Designing a minibinder against ribonuclease P protein component 2

The target is ribonuclease P protein component 2 from a Candidatus Aenigmatarchaeota archaeon, a subunit of the enzyme that trims the 5′ ends of precursor tRNAs.

Target sequence: MREKKRYIVFRIHSEQPVPYHSLKSAIIDSLLEFLGENDFAKAKPRLIKNLCNGKEGFLQTSPKWVDPCKFALALVHQVADQKIIIQTIKVAGTIKSGKLALIANKKFP

The site spans a helical surface and a neighbouring strand. The target's helices contribute E33, F34, P68, F71, A74 and L75, a loop carries V76 and H77, and the stretch from K83 to Q87 runs into the strand. The starting binder has 64 residues and three helices, and it meets the site mainly through its first helix and the loop that follows.

Starting binder: MDEDEMIEIKAEQIVETGEIMEETGMEPNSEKYKKLKEYAKKLKEALERGDKEEVRKVLEDFLS

The two are predicted to dock like this:
Amino acid sequence: MREKKRYIVFRIHSEQPVPYHSLKSAIIDSLLEFLGENDFAKAKPRLIKNLCNGKEGFLQTSPKWVDPCKFALALVHQVADQKIIIQTIKVAGTIKSGKLALIANKKFP
Amino acid sequence: MDEDEMIEIKAEQIVETGEIMEETGMEPNSEKYKKLKEYAKKLKEALERGDKEEVRKVLEDFLS
């Protein structure tokens, strides 16, 4: 049976939209620091580039690694010299469900 | 979102992370994050008191 995927759907709170390459670098660095190289390789976390628009995004991983990946996202606090909050909106089993969650969850914190 | 709101939200994220790490026994790889549970407890207590200055100081120390 194929390995199941999970999508951590998040919103970015920042003064300016966050460029993708800066966001990816910061997230990967946080994941490596939190997980270590061995667990990072097992978790295989992957940002979905075409769903990241500087204000929201999707991080793909497997069910076992969702919580560690959520923690690494929460620990990102600054990107490109601006303070940011990465707030998890939902852990979804499909991209469609994640997109629906972003629409439904337009409320501020 | 103003700076005080961002500080409070980030502090709450750290508190939640520390609580789940304690419940699950998860251990982060870096020394900085190994103290996360300690900082999470300090932040939780300061948030419950409404001590915004203590929240800021503890959070800045953890993130520095």

All structures and binding effects described here are computational estimates, still to be confirmed by experiment. Each trial makes one mutation in the template, the best binder so far, and is judged against it.

1. N29A, in the binder's loop, is predicted to improve binding. The asparagine forms a backbone-to-backbone hydrogen bond with target F34 and rests against target G36. Alanine gives up the G36 contact but keeps the bond, which needs no particular side chain, and binder Y33 gains a hydrogen bond to target E33. The useful part of this residue therefore seems to be its main chain. N29A enters the template.

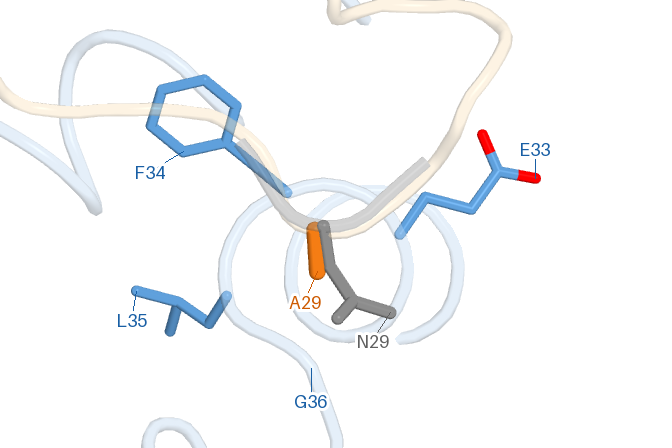
N29A beside target E33, F34, L35 and G36, with the old side chain in gray, the new one in orange and target residues in blue. Throughout, dashed lines are the polar contacts of just the one model drawn; only those that persist from model to model count as bonds in the text.

2. K10I, in the first helix, is predicted to impair binding. The lysine lies against target I85 and donates hydrogen bonds to the backbone of target A74 and V76. Isoleucine retains the I85 contact, but its hydrocarbon side chain cannot make those bonds. Other contacts shift too, with binder I20 moving from target F71 to D67. The likely cost is the loss of a polar anchor at the end of the target helix, and the template keeps K10.

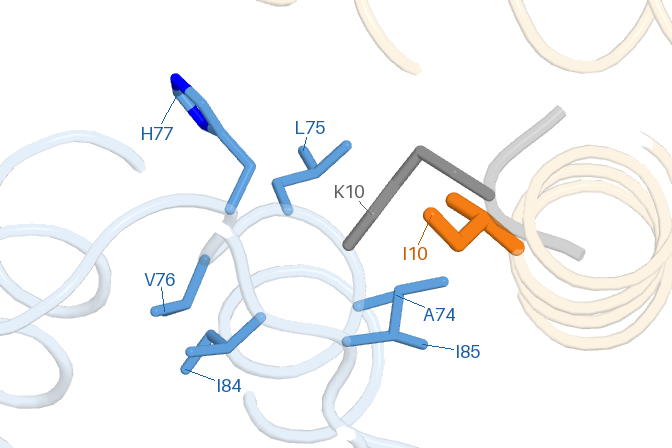
K10I with target residues A74 to H77, I84 and I85.

3. With Q13N, also in the first helix, binding is predicted to be severely impaired. Binder Q13 touches target A74 and hydrogen-bonds to the backbone of target I86. Asparagine offers the same amide on a side chain one carbon shorter, and may be unable to reach the strand. The mutant's placement on the target is too uncertain to confirm this explanation. Q13 stays.

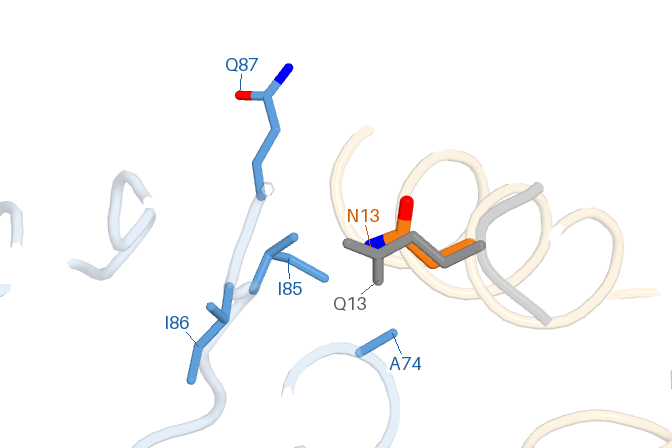
Q13N near target A74, I85, I86 and Q87.

4. Q13E is likewise predicted to impair binding severely. Glutamate only grazes target A74, Q87 and T88, and the bond to I86 is gone. Binder E3 also loses its salt bridge with target K83, and binder M6 leaves target K83 and I84. Glutamate matches glutamine in length, but its carboxylate cannot donate a hydrogen bond. Taken with the previous trial, this suggests that the position needs both reach and a donor, so Q13 is again retained.

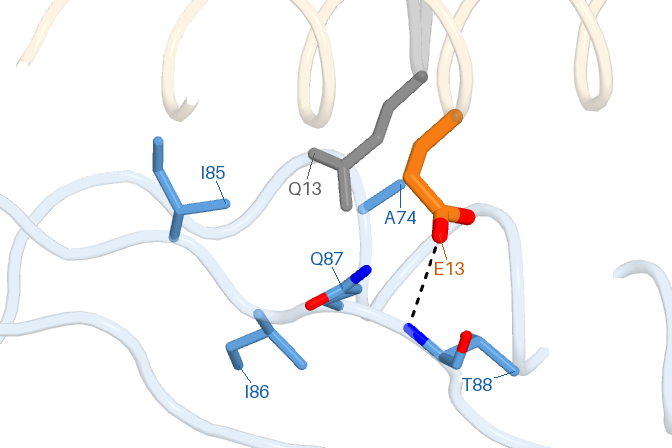
Q13E near target A74 and I85 to T88.

5. For L63F, in the third helix, the prediction is improved binding. Both side chains lie against target H77, but an aromatic ring plausibly offers the imidazole a broader, flatter surface. Elsewhere, binder K32 gains a salt bridge with target E33 and binder M6 loses contact with target K83, so the benefit may not be entirely local. F63 is carried forward.

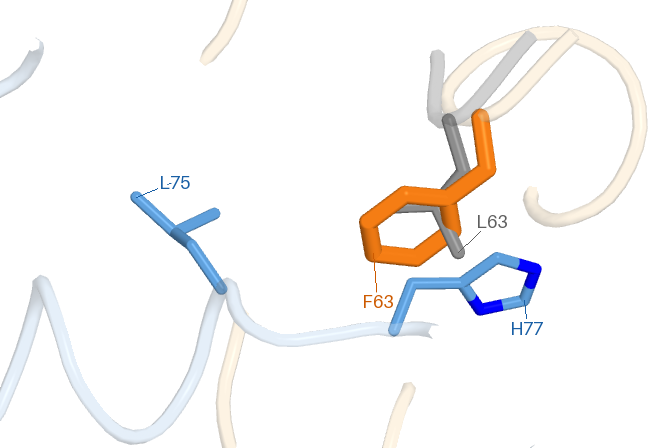
L63F beside target L75 and H77.

6. I9L, in the first helix, is predicted to improve binding. Isoleucine touches target I85, whereas leucine reaches both I85 and Q87. The two residues are equal in size, but leucine branches farther from the backbone, which may fit it better to the strand's surface. It is also generally more comfortable in a helix. The template takes L9.

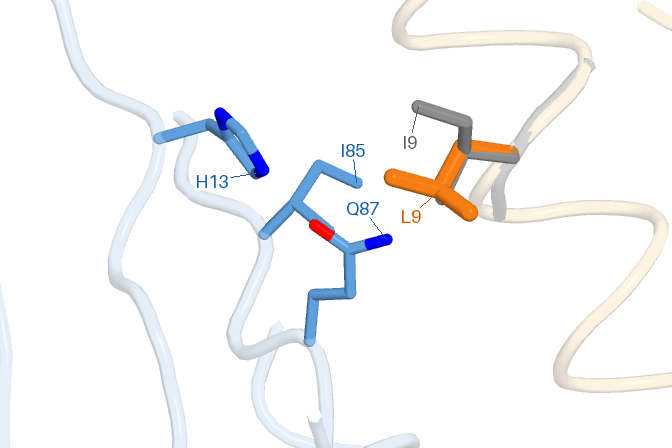
I9L with target H13, I85 and Q87.

7. The loop mutation P28L is predicted to impair binding greatly. Leucine touches target F34, as proline does, but the surrounding contacts rearrange. Binder M26 leaves F34, and binder A29 loses its backbone hydrogen bond to the same residue. New contacts, including binder S30 with F34 and binder K32 with target L75, do not appear to compensate. Proline restricts the backbone and probably holds the loop in a shape that fits the target. P28 remains.

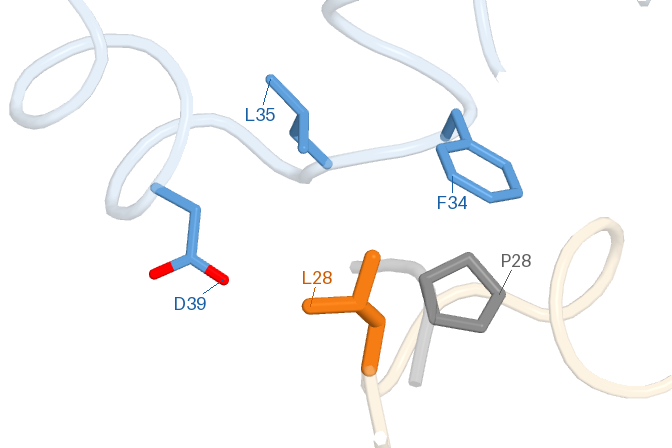
P28L near target F34, L35 and D39, with the old binder superposed on the new pose.

8. Y33H, in the binder's second helix, is predicted to impair binding. The tyrosine hydrogen-bonds to target E33 and leans on target L75. Histidine touches target E33, F34 and L75 but makes no such bond. The smaller ring may occupy this spot without a good polar partner, although that is only an inference. The template is unchanged.

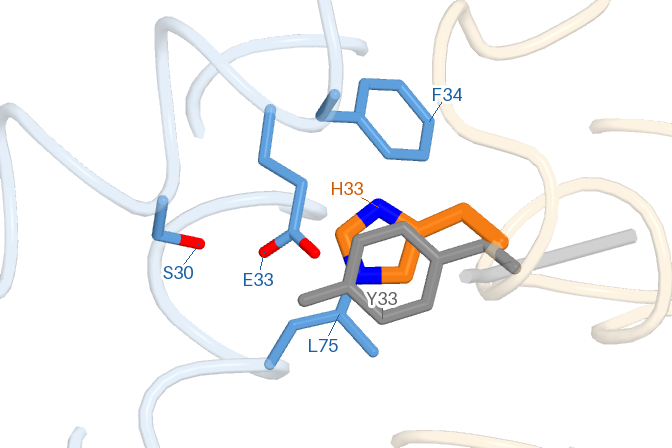
Y33H among target S30, E33, F34 and L75.

9. A large impairment of binding is predicted for E27Y, in the binder's loop. The glutamate only brushes target F34, and the tyrosine finds no lasting partner on the target. Binder K32 loses its salt bridge with target E33, while binder M21 gains contact with target F71. These changes hardly explain so large an effect, which may instead arise from altered loop conformation or charge. E27 is kept.

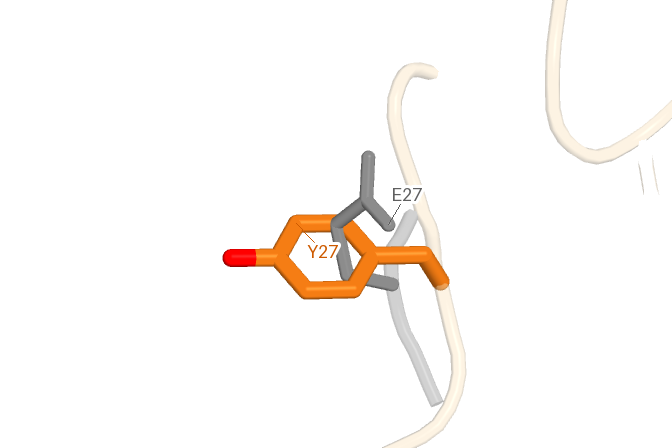
E27Y, with no target residue close enough to be drawn.

10. F63T is predicted to impair binding. Threonine still touches target H77, and binder K10 gains a hydrogen bond to that histidine, but binder L36 loses contact with target L75. A small polar side chain that branches close to the backbone probably covers this edge of the site less well than a phenyl ring. F63 stays in the template.

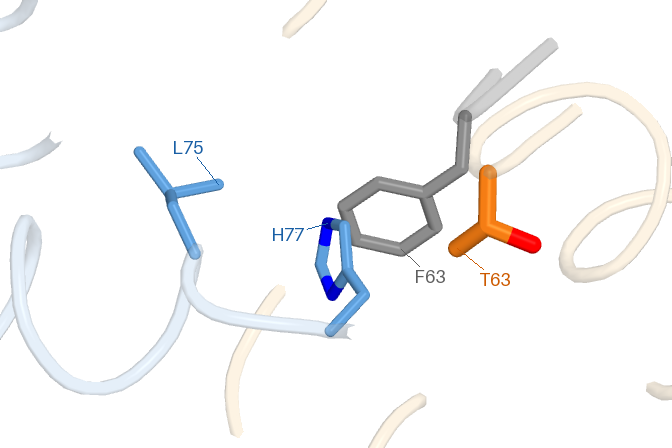
F63T beside target L75 and H77.

11. Under Y33P, binding is predicted to be impaired. Proline touches target E33, F34 and L75 but lacks tyrosine's hydrogen bond to E33. Binder S30 gains a bond to the backbone of target E33, while binder K32 loses its salt bridge there and binder L9 leaves target Q87. Having no backbone NH, proline may also disturb the second helix. It is not adopted.

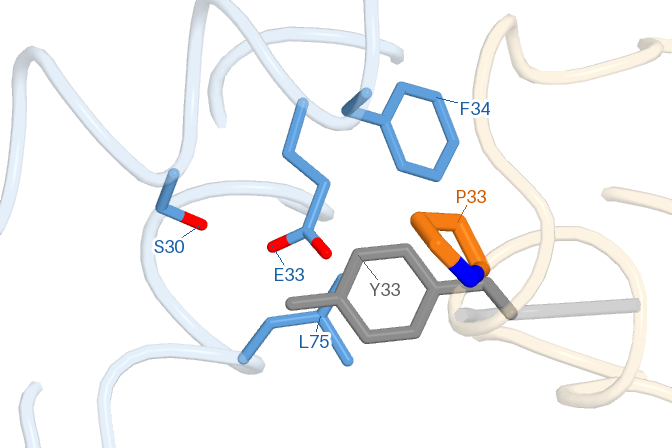
Y33P among target S30, E33, F34 and L75.

12. L9M is predicted to leave binding essentially unchanged. Methionine touches target I85 and Q87 just as leucine does, and an added backbone bond between binder A29 and target E33 brings no evident benefit. The position seems to accept either of these hydrophobic side chains, neither of which branches next to the backbone as isoleucine does. The template keeps L9.

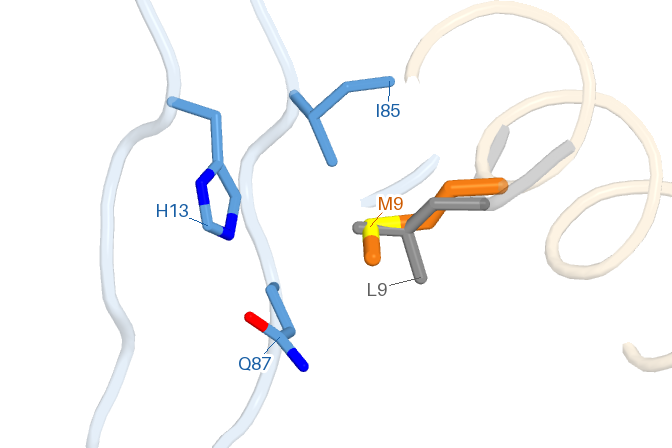
L9M with target H13, I85 and Q87.

13. Y33N is predicted to improve binding. Asparagine gives up tyrosine's hydrogen bond to target E33 and its contact with target L75, touching target F34 instead. Binder S30 gains a bond to the backbone of E33, and binder L9 loses contact with target Q87. The S30 bond also appears with proline, so it cannot be the whole explanation. A compact polar residue may let the adjoining loop settle without proline's backbone constraint. N33 joins the template.

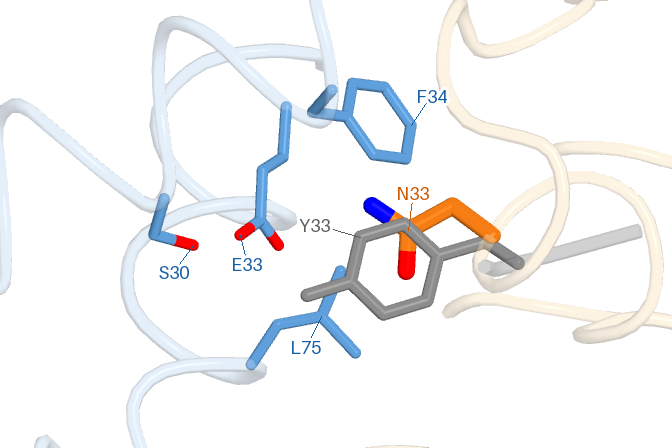
Y33N among target S30, E33, F34 and L75.

14. Improved binding is predicted for T17I, in the first helix. Threonine touches target F71, and isoleucine extends that contact to target L75. The mutation replaces a hydroxyl with hydrocarbon while keeping the branched shape. This probably suits the nonpolar patch formed by F71 and L75, where a hydroxyl would shed water for little return. I17 is carried forward.

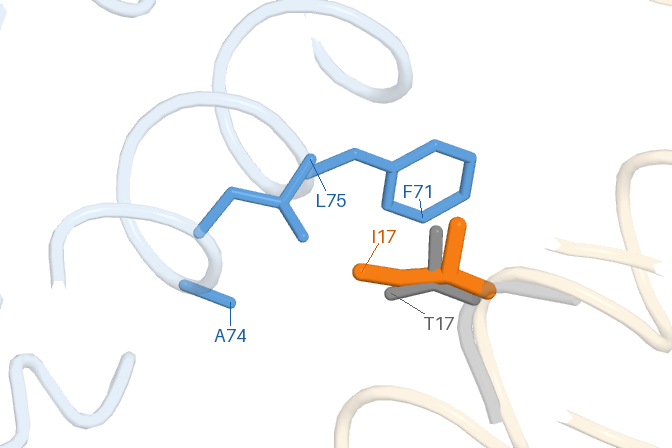
T17I facing target F71, A74 and L75.

15. F63Y makes no appreciable difference to predicted binding. The ring stays against target H77, and the added hydroxyl hydrogen-bonds to the backbone of target L75. That bond may only repay the cost of removing the hydroxyl from water. Since both aromatic residues fare alike, the ring appears to be what matters. F63 is retained.

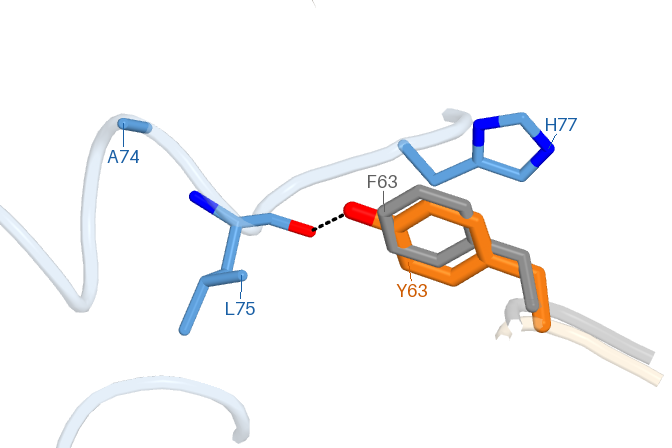
F63Y beside target A74, L75 and H77.

16. N33Y, which restores the original residue in the current template, is predicted to impair binding. Where asparagine touches only target F34, tyrosine also touches target E33 and L75 and hydrogen-bonds to target S30. Binder A29 gains a backbone bond to target E33 as well. The richer contacts do not explain the result, but it agrees with the earlier preference for asparagine, now with I17 present. N33 remains.

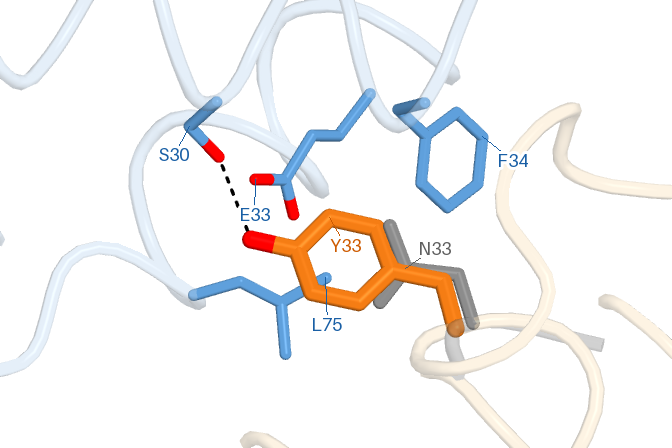
N33Y among target S30, E33, F34 and L75.

17. S30A, in the binder's loop, is predicted to have little or no effect on binding. Serine bonds to the backbone of target E33 through both its main chain and its hydroxyl. Alanine keeps the main-chain bond and still lies against E33, while binder K32 regains its salt bridge with that residue. The hydroxyl thus seems dispensable, or its loss is offset by the salt bridge. The template keeps S30.

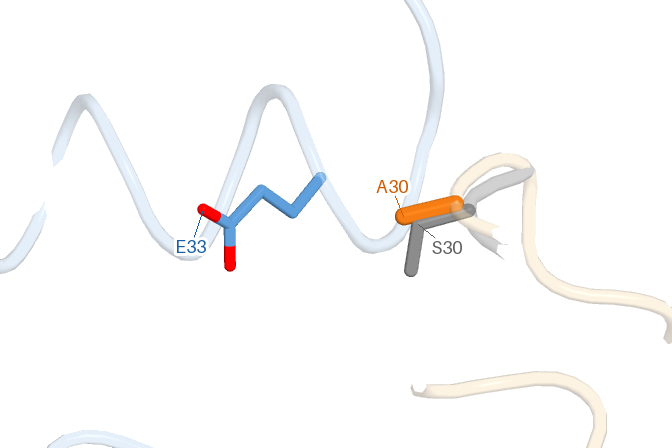
S30A beside target E33.

18. With M6E, in the first helix, predicted binding stays about the same. Methionine touches target I84 and I85, whereas glutamate keeps only the I85 contact, and binder L9 regains contact with target Q87. The position is probably exposed enough for the carboxylate to stay in water while the side chain's carbon atoms rest on I85. M6 is retained.

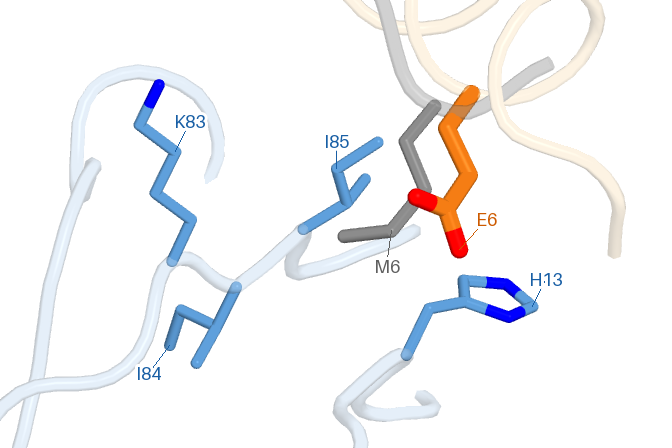
M6E near target H13, K83, I84 and I85.

The best design is the template reached in trial 14, which carries I9L, T17I, N29A, Y33N and L63F. It is predicted to bind far better than the starting binder, and its interface is modelled with confidence.

Final binder: MDEDEMIELKAEQIVEIGEIMEETGMEPASEKNKKLKEYAKKLKEALERGDKEEVRKVLEDFFS

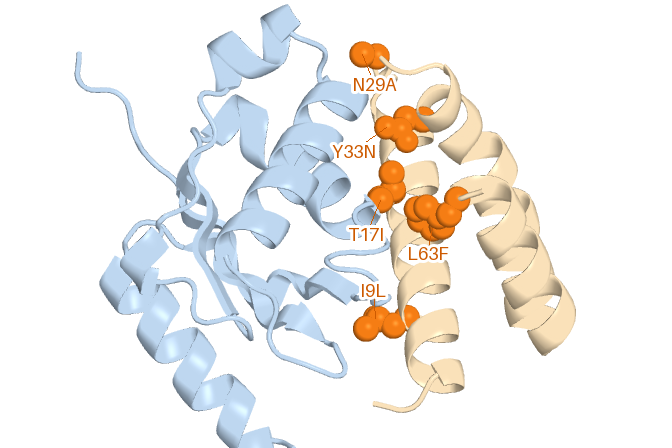
The final complex, with the target in pale blue, the binder in pale orange and side chains that differ from the start as orange spheres.

Against this target, the predictions favor a nonpolar interface held in register by hydrogen bonds to the target's backbone. In the binder's first helix, K10 bonds to target A74 and V76, and Q13 to target I86. Both positions appear to need long side chains that donate hydrogen bonds, so isoleucine at 10 and asparagine or glutamate at 13 are best avoided. Around these anchors, the predictions favor leucine or methionine at binder position 9 against target I85, and isoleucine at 17 over target F71 and L75. At position 63, an aromatic ring suits target H77 better than leucine or threonine.

Near target E33 and F34, the predictions favor preserving the binder loop's shape, with proline at 28 and small residues at 29 and 30 that bond through their main chains. Glutamate is strongly preferred to tyrosine at 27, despite making almost no contact. Binder position 33 does best with asparagine rather than tyrosine, histidine or proline, while position 6 tolerates either methionine or glutamate. Extra contacts alone are a poor guide to predicted binding here, especially when they come at the expense of the backbone anchors or the loop's fit.